The target is a VOC domain-containing protein from ecological metagenomes, possibly a single domain of it: MTDKKFPELQGLHHFAWKCRDCEETIDFYEGILELPMVHEIRKDYVPSTGQYAPYRHIFFQMKDGSYIAFFELGDNLGIKTDTDDWIVHFAFKANNREELLKAKARLEINGIEVIGPTRHDNFIESIYFFDPNGLRLEITYVIK

The starting design is an 86-residue minibinder: SSALVAAVVAELKKPGKYAAKYFAVRDYQRNRGLTKEFLQQVLAELERTASPNNKNEQAAIRLLRRMLARIEALEEATGVGPGRRR

The site combines an acidic stretch of the target (Asp21, Glu23, Glu24, Asp27) with a hydrophobic patch (Phe28, Ile32, Pro132) and the region around Asn110. The binder meets it with Tyr18, Tyr22, Phe23, Arg26 and Arg30 on helix 2, and Ala59, Arg62, Arg66 and Arg70 on helix 4. All structures and effects on binding described here are computed predictions, not laboratory measurements.

## Trial 1: positions 73 and 86

With lysine in place of Ala73 and phenylalanine in place of Arg86, the binder comes out ahead in the prediction. On helix 4, Lys73 forms a salt bridge to target Glu30 where alanine had no stable contact, and binder Tyr18 gains packing against target Ile112. Loop position 86 stays unengaged. The bridge is a plausible cause, though neither substitution is isolated. Both enter the running best.

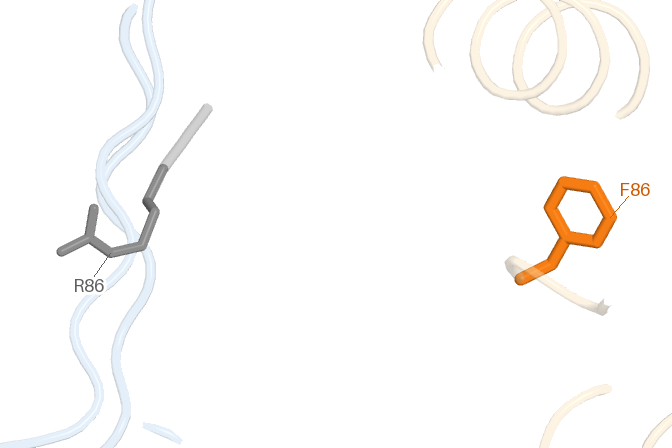
Phenylalanine (new, orange) in place of Arg86 (old, gray), with no target residue (blue in close-ups) near enough to draw. Here and below, any dashes link polar atoms that lie close in one sampled model; the description keeps to bonds found in a majority of the models.

## Trial 2: position 73

Glutamate in place of Lys73 makes the modelled interaction much weaker. The bridge to target Glu30 gives way to neighboring negative charges, which probably repel, and binder Tyr18 loses its contact with target Ile112. Lys73 stays.

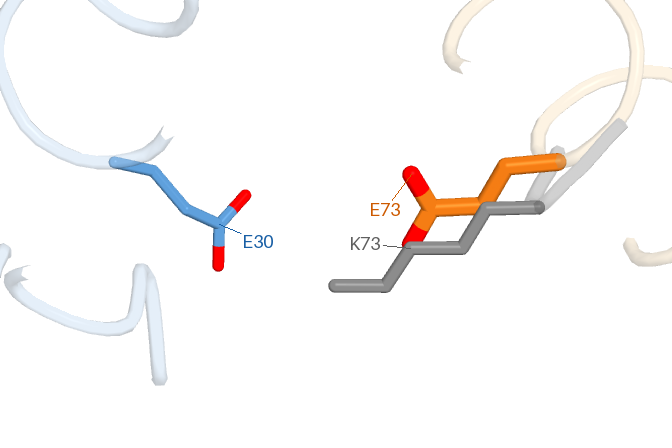
Glutamate in place of Lys73, beside target Glu30.

## Trial 3: position 66

Lysine in place of Arg66 underperforms badly in silico and is dropped. From helix 4, the arginine pairs with target Asp27, hydrogen-bonds to Asn110 and lies against Gly31 and Ile32, whereas the variant cannot be placed reliably. Charge alone seems insufficient: lysine lacks the broad guanidinium group that can engage several partners together.

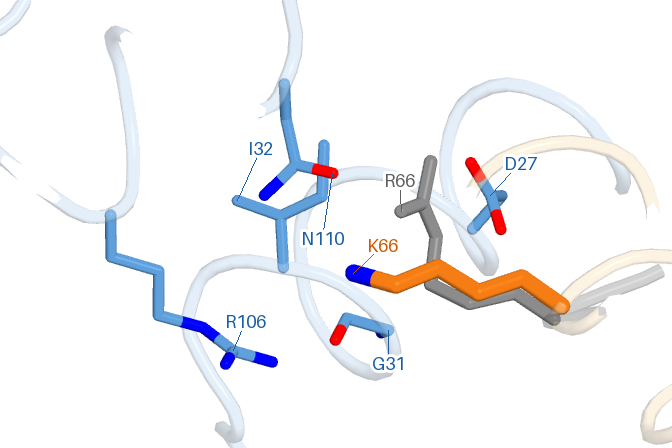
Lysine in place of Arg66, overlaid on the earlier pose with target Asp27, Gly31, Ile32, Arg106 and Asn110.

## Trial 4: position 63

With valine in place of Leu63, the modelled interface deteriorates sharply. Leucine only grazes target Asp27, and valine makes no lasting contact. Yet the binder shifts: its Lys17 and Lys73 lose their bridges to target Glu113 and Glu30, and its Tyr22 loses a hydrogen bond to the target's Glu24 backbone. Leucine, which is kept, may support helix 4 better than the shorter, beta-branched valine.

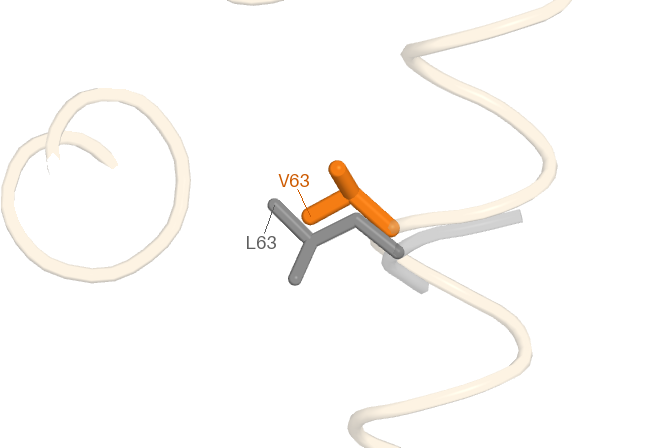
Valine in place of Leu63, with no target residue close enough to show.

## Trial 5: positions 19 and 66

Methionine in place of Ala19 and lysine in place of Arg66 come out far behind in the prediction. Ala19, on helix 2, lightly brushes target Arg20 and Glu24; methionine's contacts are unknown because the variant's placement is uncertain. Lys66 alone already causes a large setback, so methionine cannot be judged. Neither is kept.

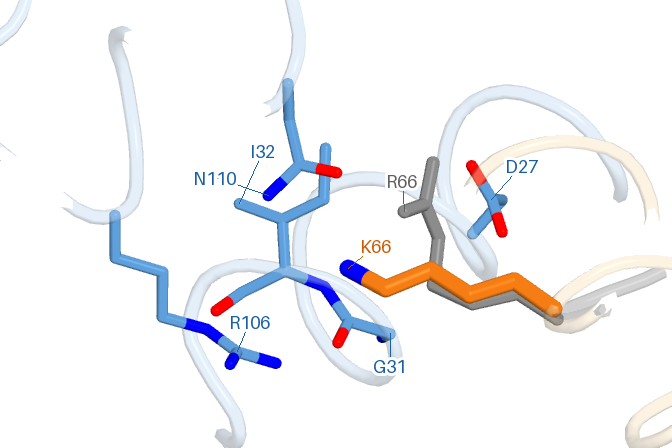
Lysine in place of Arg66, superimposed on the earlier pose near target Asp27, Ile32 and Asn110.

## Trial 6: positions 23 and 66

Tyrosine in place of Phe23, with asparagine in place of Arg66, leaves the modelled interaction far weaker. Phe23 rests against target Arg20, Asp21 and Glu24, but the variant yields no dependable arrangement and is discarded. Short, neutral asparagine cannot reproduce the salt bridge to target Asp27, which may be explanation enough.

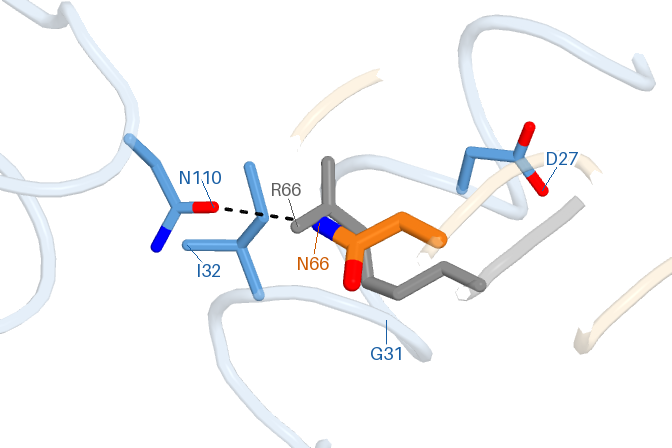
Asparagine in place of Arg66, with target Asp27, Gly31, Ile32 and Asn110.

## Trial 7: positions 22, 23, 63 and 66

This trial puts glutamate in place of Tyr22, tyrosine in place of Phe23, phenylalanine in place of Leu63 and lysine in place of Arg66. It underperforms heavily in silico and is set aside, its binding geometry unresolved. Tyr22 hydrogen-bonds to the target backbone at Glu23 and Glu24 and lies against those residues and Asp27. Glutamate would probably be repelled there, though Lys66 could account for the result alone.

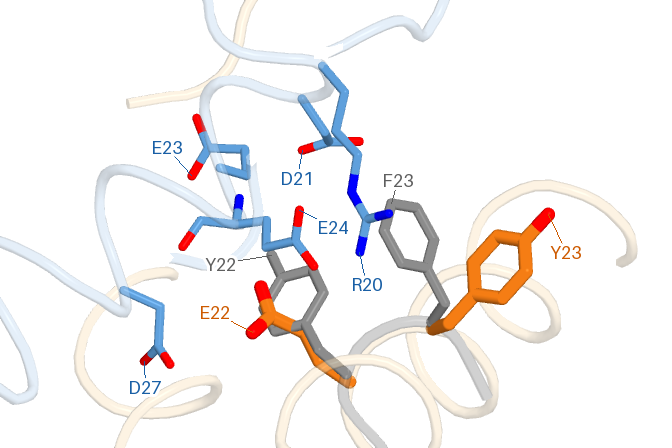
Glutamate in place of Tyr22 and tyrosine in place of Phe23, overlaid on the earlier pose with target Arg20, Asp21, Glu23, Glu24 and Asp27.

## Trial 8: position 66

Glycine in place of Arg66 falls far behind in the prediction, with no trustworthy placement. It removes the side chain that spans target Asp27 and Asn110 and may also loosen helix 4. Arg66 remains.

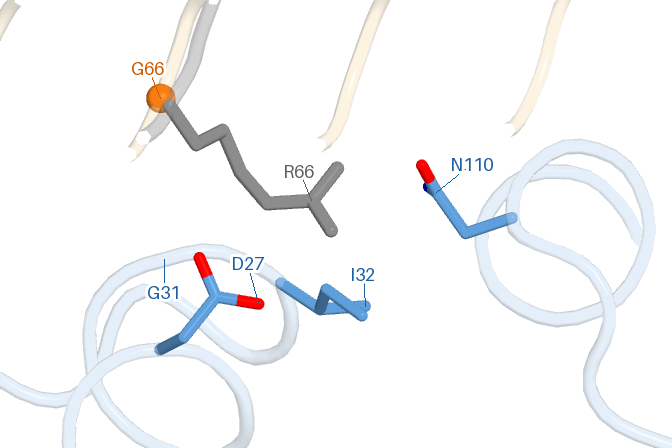
Glycine in place of Arg66, set on the earlier pose beside target Asp27, Gly31, Ile32 and Asn110.

## Trial 9: positions 18 and 70

Given phenylalanine in place of Tyr18 and lysine in place of Arg70, the modelled interface deteriorates greatly. Tyr18 sits in the hydrophobic patch and hydrogen-bonds to target Asp27 and the Glu24 backbone. Binder Arg70 pairs with target Glu23 and leans on Ile26. The variant has no clear docking position, which could reflect the missing hydroxyl, the missing guanidinium or both. The running best stands.

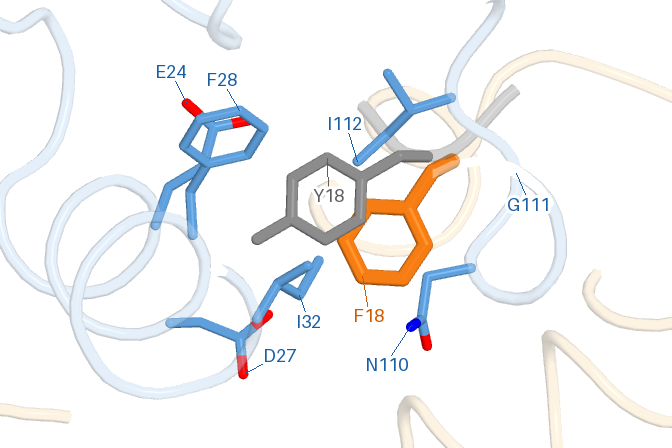
Phenylalanine in place of Tyr18, overlaid on the earlier pose among target Glu24, Asp27, Phe28, Ile32 and Ile112.

## Trial 10: positions 22, 23, 31 and 59

The substitutions are phenylalanine in place of Tyr22, glutamate in place of Phe23, aspartate in place of Asn31 and valine in place of Ala59. The modelled interaction gets much weaker, and none is adopted here. Asn31 has no regular partner, and Ala59 touches target Asn110. Losing Tyr22's hydroxyl and adding negative charge to helix 2 near an acidic surface are plausible causes, but the new contacts are too uncertain to tell.

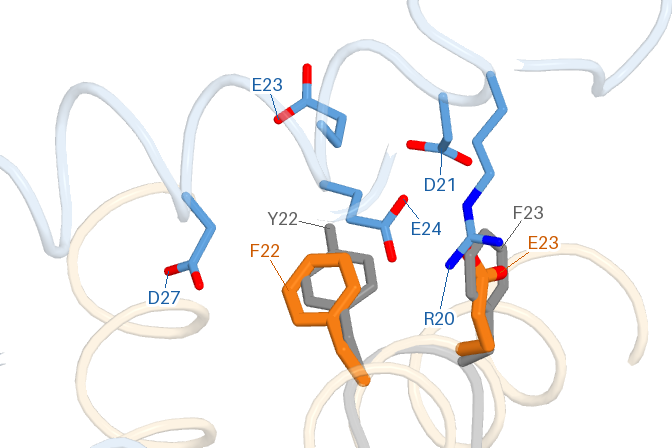
Phenylalanine in place of Tyr22 and glutamate in place of Phe23, laid over the earlier pose with target Arg20, Asp21, Glu23, Glu24 and Asp27.

## Trial 11: position 17

Asparagine in place of Lys17 underperforms by a wide margin in silico and is not retained. This loop lysine forms a salt bridge with target Glu113, which asparagine cannot do. The variant is not reliably positioned, leaving the cause open.

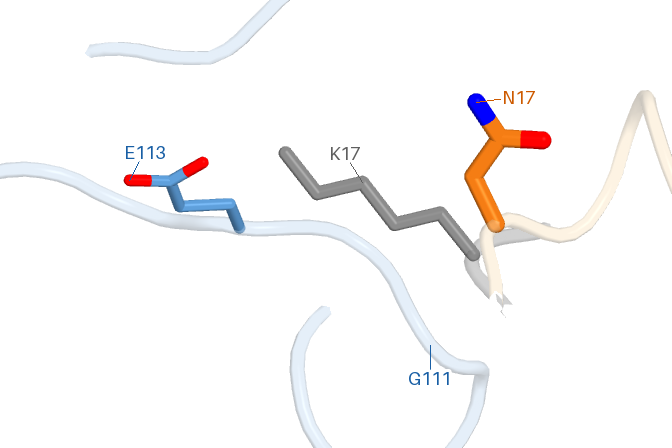
Asparagine in place of Lys17, superimposed on the earlier pose near target Gly111 and Glu113.

## Trial 12: position 17

With glycine in place of Lys17, the modelled interface improves, and Gly17 joins the running best. Glycine also gives up the bridge to target Glu113 and merely skims Gly111, so losing that bridge cannot alone explain asparagine's result. Perhaps glycine's small size or backbone freedom suits the loop leading into binder Tyr18.

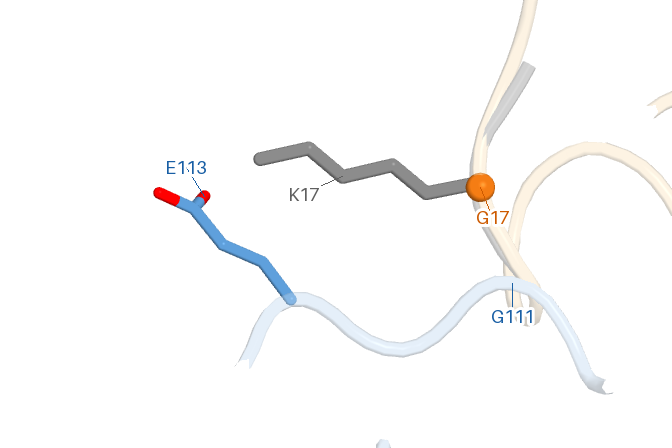
Glycine in place of Lys17, near target Gly111 and Glu113.

## Trial 13: positions 15, 23, 59 and 74

This variant has leucine in place of Pro15, arginine in place of Phe23, valine in place of Ala59 and glutamine in place of Leu74. It outperforms the running best in silico, and all four carry forward.

Val59 extends alanine's packing from target Asn110 to Gly111. Arg23 lies against target Arg20 as phenylalanine did, despite their like charges. Loop position 15 remains unengaged, while Gln74 newly grazes target Glu23. Binder Tyr22 gains packing against target Asp27 but loses its hydrogen bond to the Glu24 backbone. Fuller packing or more positive charge near the acidic stretch may help, but no single substitution can be credited.

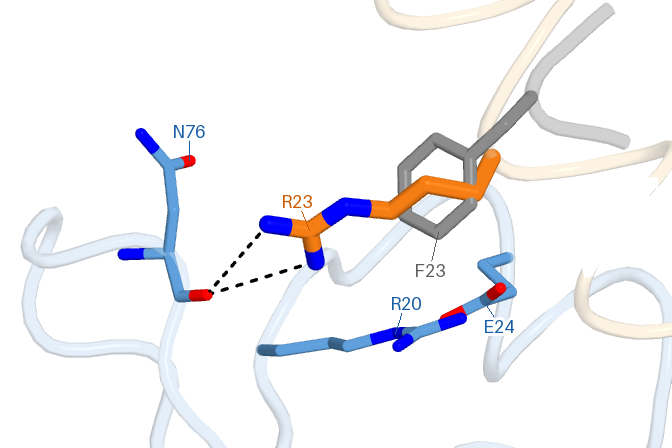
Arginine in place of Phe23, with target Arg20, Glu24 and Asn76.

## Trial 14: positions 22 and 23

Threonine in place of Tyr22 and tyrosine in place of Arg23 come out far behind in the prediction and are dropped. No credible bound arrangement emerges. Threonine is probably too short to cover target Glu23, Glu24 and Asp27, although the change beside target Arg20 may also contribute.

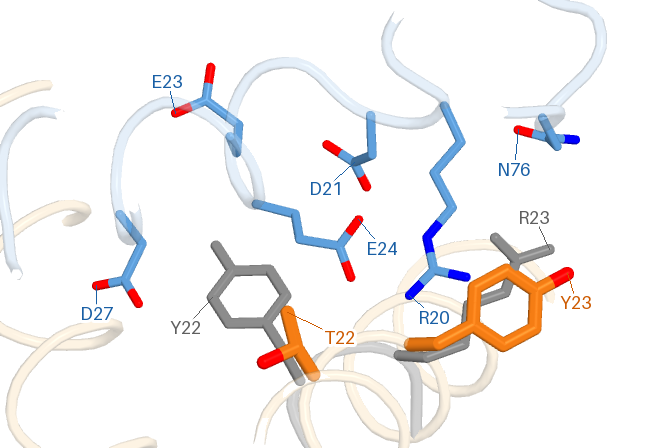
Threonine in place of Tyr22 and tyrosine in place of Arg23, with target Arg20, Glu23, Glu24 and Asp27.

## Trial 15: position 23

Lysine in place of Arg23 leaves the prediction about level, so Arg23 stays. Lysine also rests against target Arg20, without the close approach of like charges, and binder Arg26 adds packing against target Asp21. Either long, basic side chain appears acceptable here.

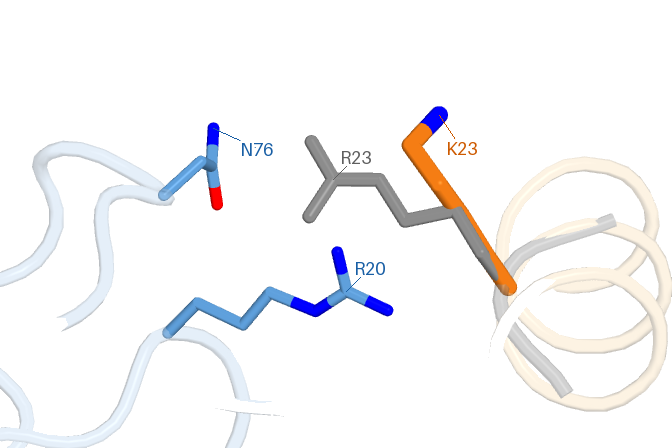
Lysine in place of Arg23, beside target Arg20 and Asn76.

## Trial 16: positions 22, 26, 30 and 70

With leucine in place of Tyr22, lysine in place of Arg26, tryptophan in place of Arg30 and glutamate in place of Arg70, the modelled interaction becomes far weaker. Binder Arg26 and Arg30 pair with target Asp21, and binder Arg70 with target Glu23. Removing or reversing charge there while losing the tyrosine plausibly explains why the variant finds no settled position, though the effects cannot be separated. None is kept.

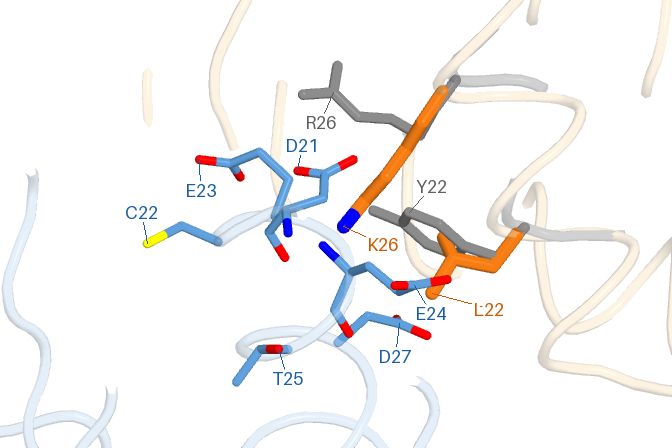
Leucine in place of Tyr22 and lysine in place of Arg26, overlaid on the earlier pose with target Asp21, Glu23, Glu24 and Asp27.

## The final design

The overall best comes from trial 13, far ahead of the start in the prediction and with a confidently modelled interface: SSALVAAVVAELKKLGGYAAKYRAVRDYQRNRGLTKEFLQQVLAELERTASPNNKNEQVAIRLLRRMLARIEKQEEATGVGPGRRF

It carries the new residues Leu15, Gly17, Arg23, Val59, Lys73, Gln74 and Phe86.

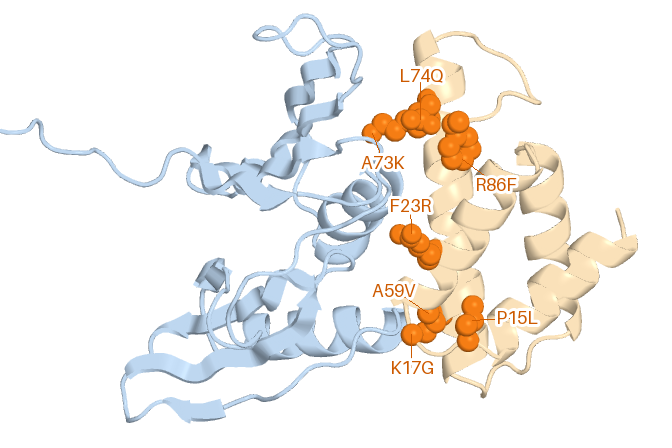
The final complex, with the target pale blue, the binder pale orange and side chains that differ from the start as orange spheres.

## What the target wants

The predictions favor tyrosines at binder positions 18 and 22, combining ring packing with hydrogen bonds at the hydrophobic patch and the acidic helix, although neither is varied alone. Around them, binder arginines meet the target's acids: 26 and 30 at Asp21, 70 at Glu23, and 66 at Asp27, where even lysine is a poor replacement. Binder Arg62 hydrogen-bonds to the target's Ile109 backbone.

The predictions also favor glycine at binder position 17 and leucine at 63, and accommodate valine at 59 and arginine or lysine at 23. Lysine is much preferred to glutamate at 73, although its bridge to target Glu30 is not among the final contacts. They argue against adding acids opposite this acidic surface, shortening the tyrosines or Arg66, and assuming that a residue with little target contact is free to change.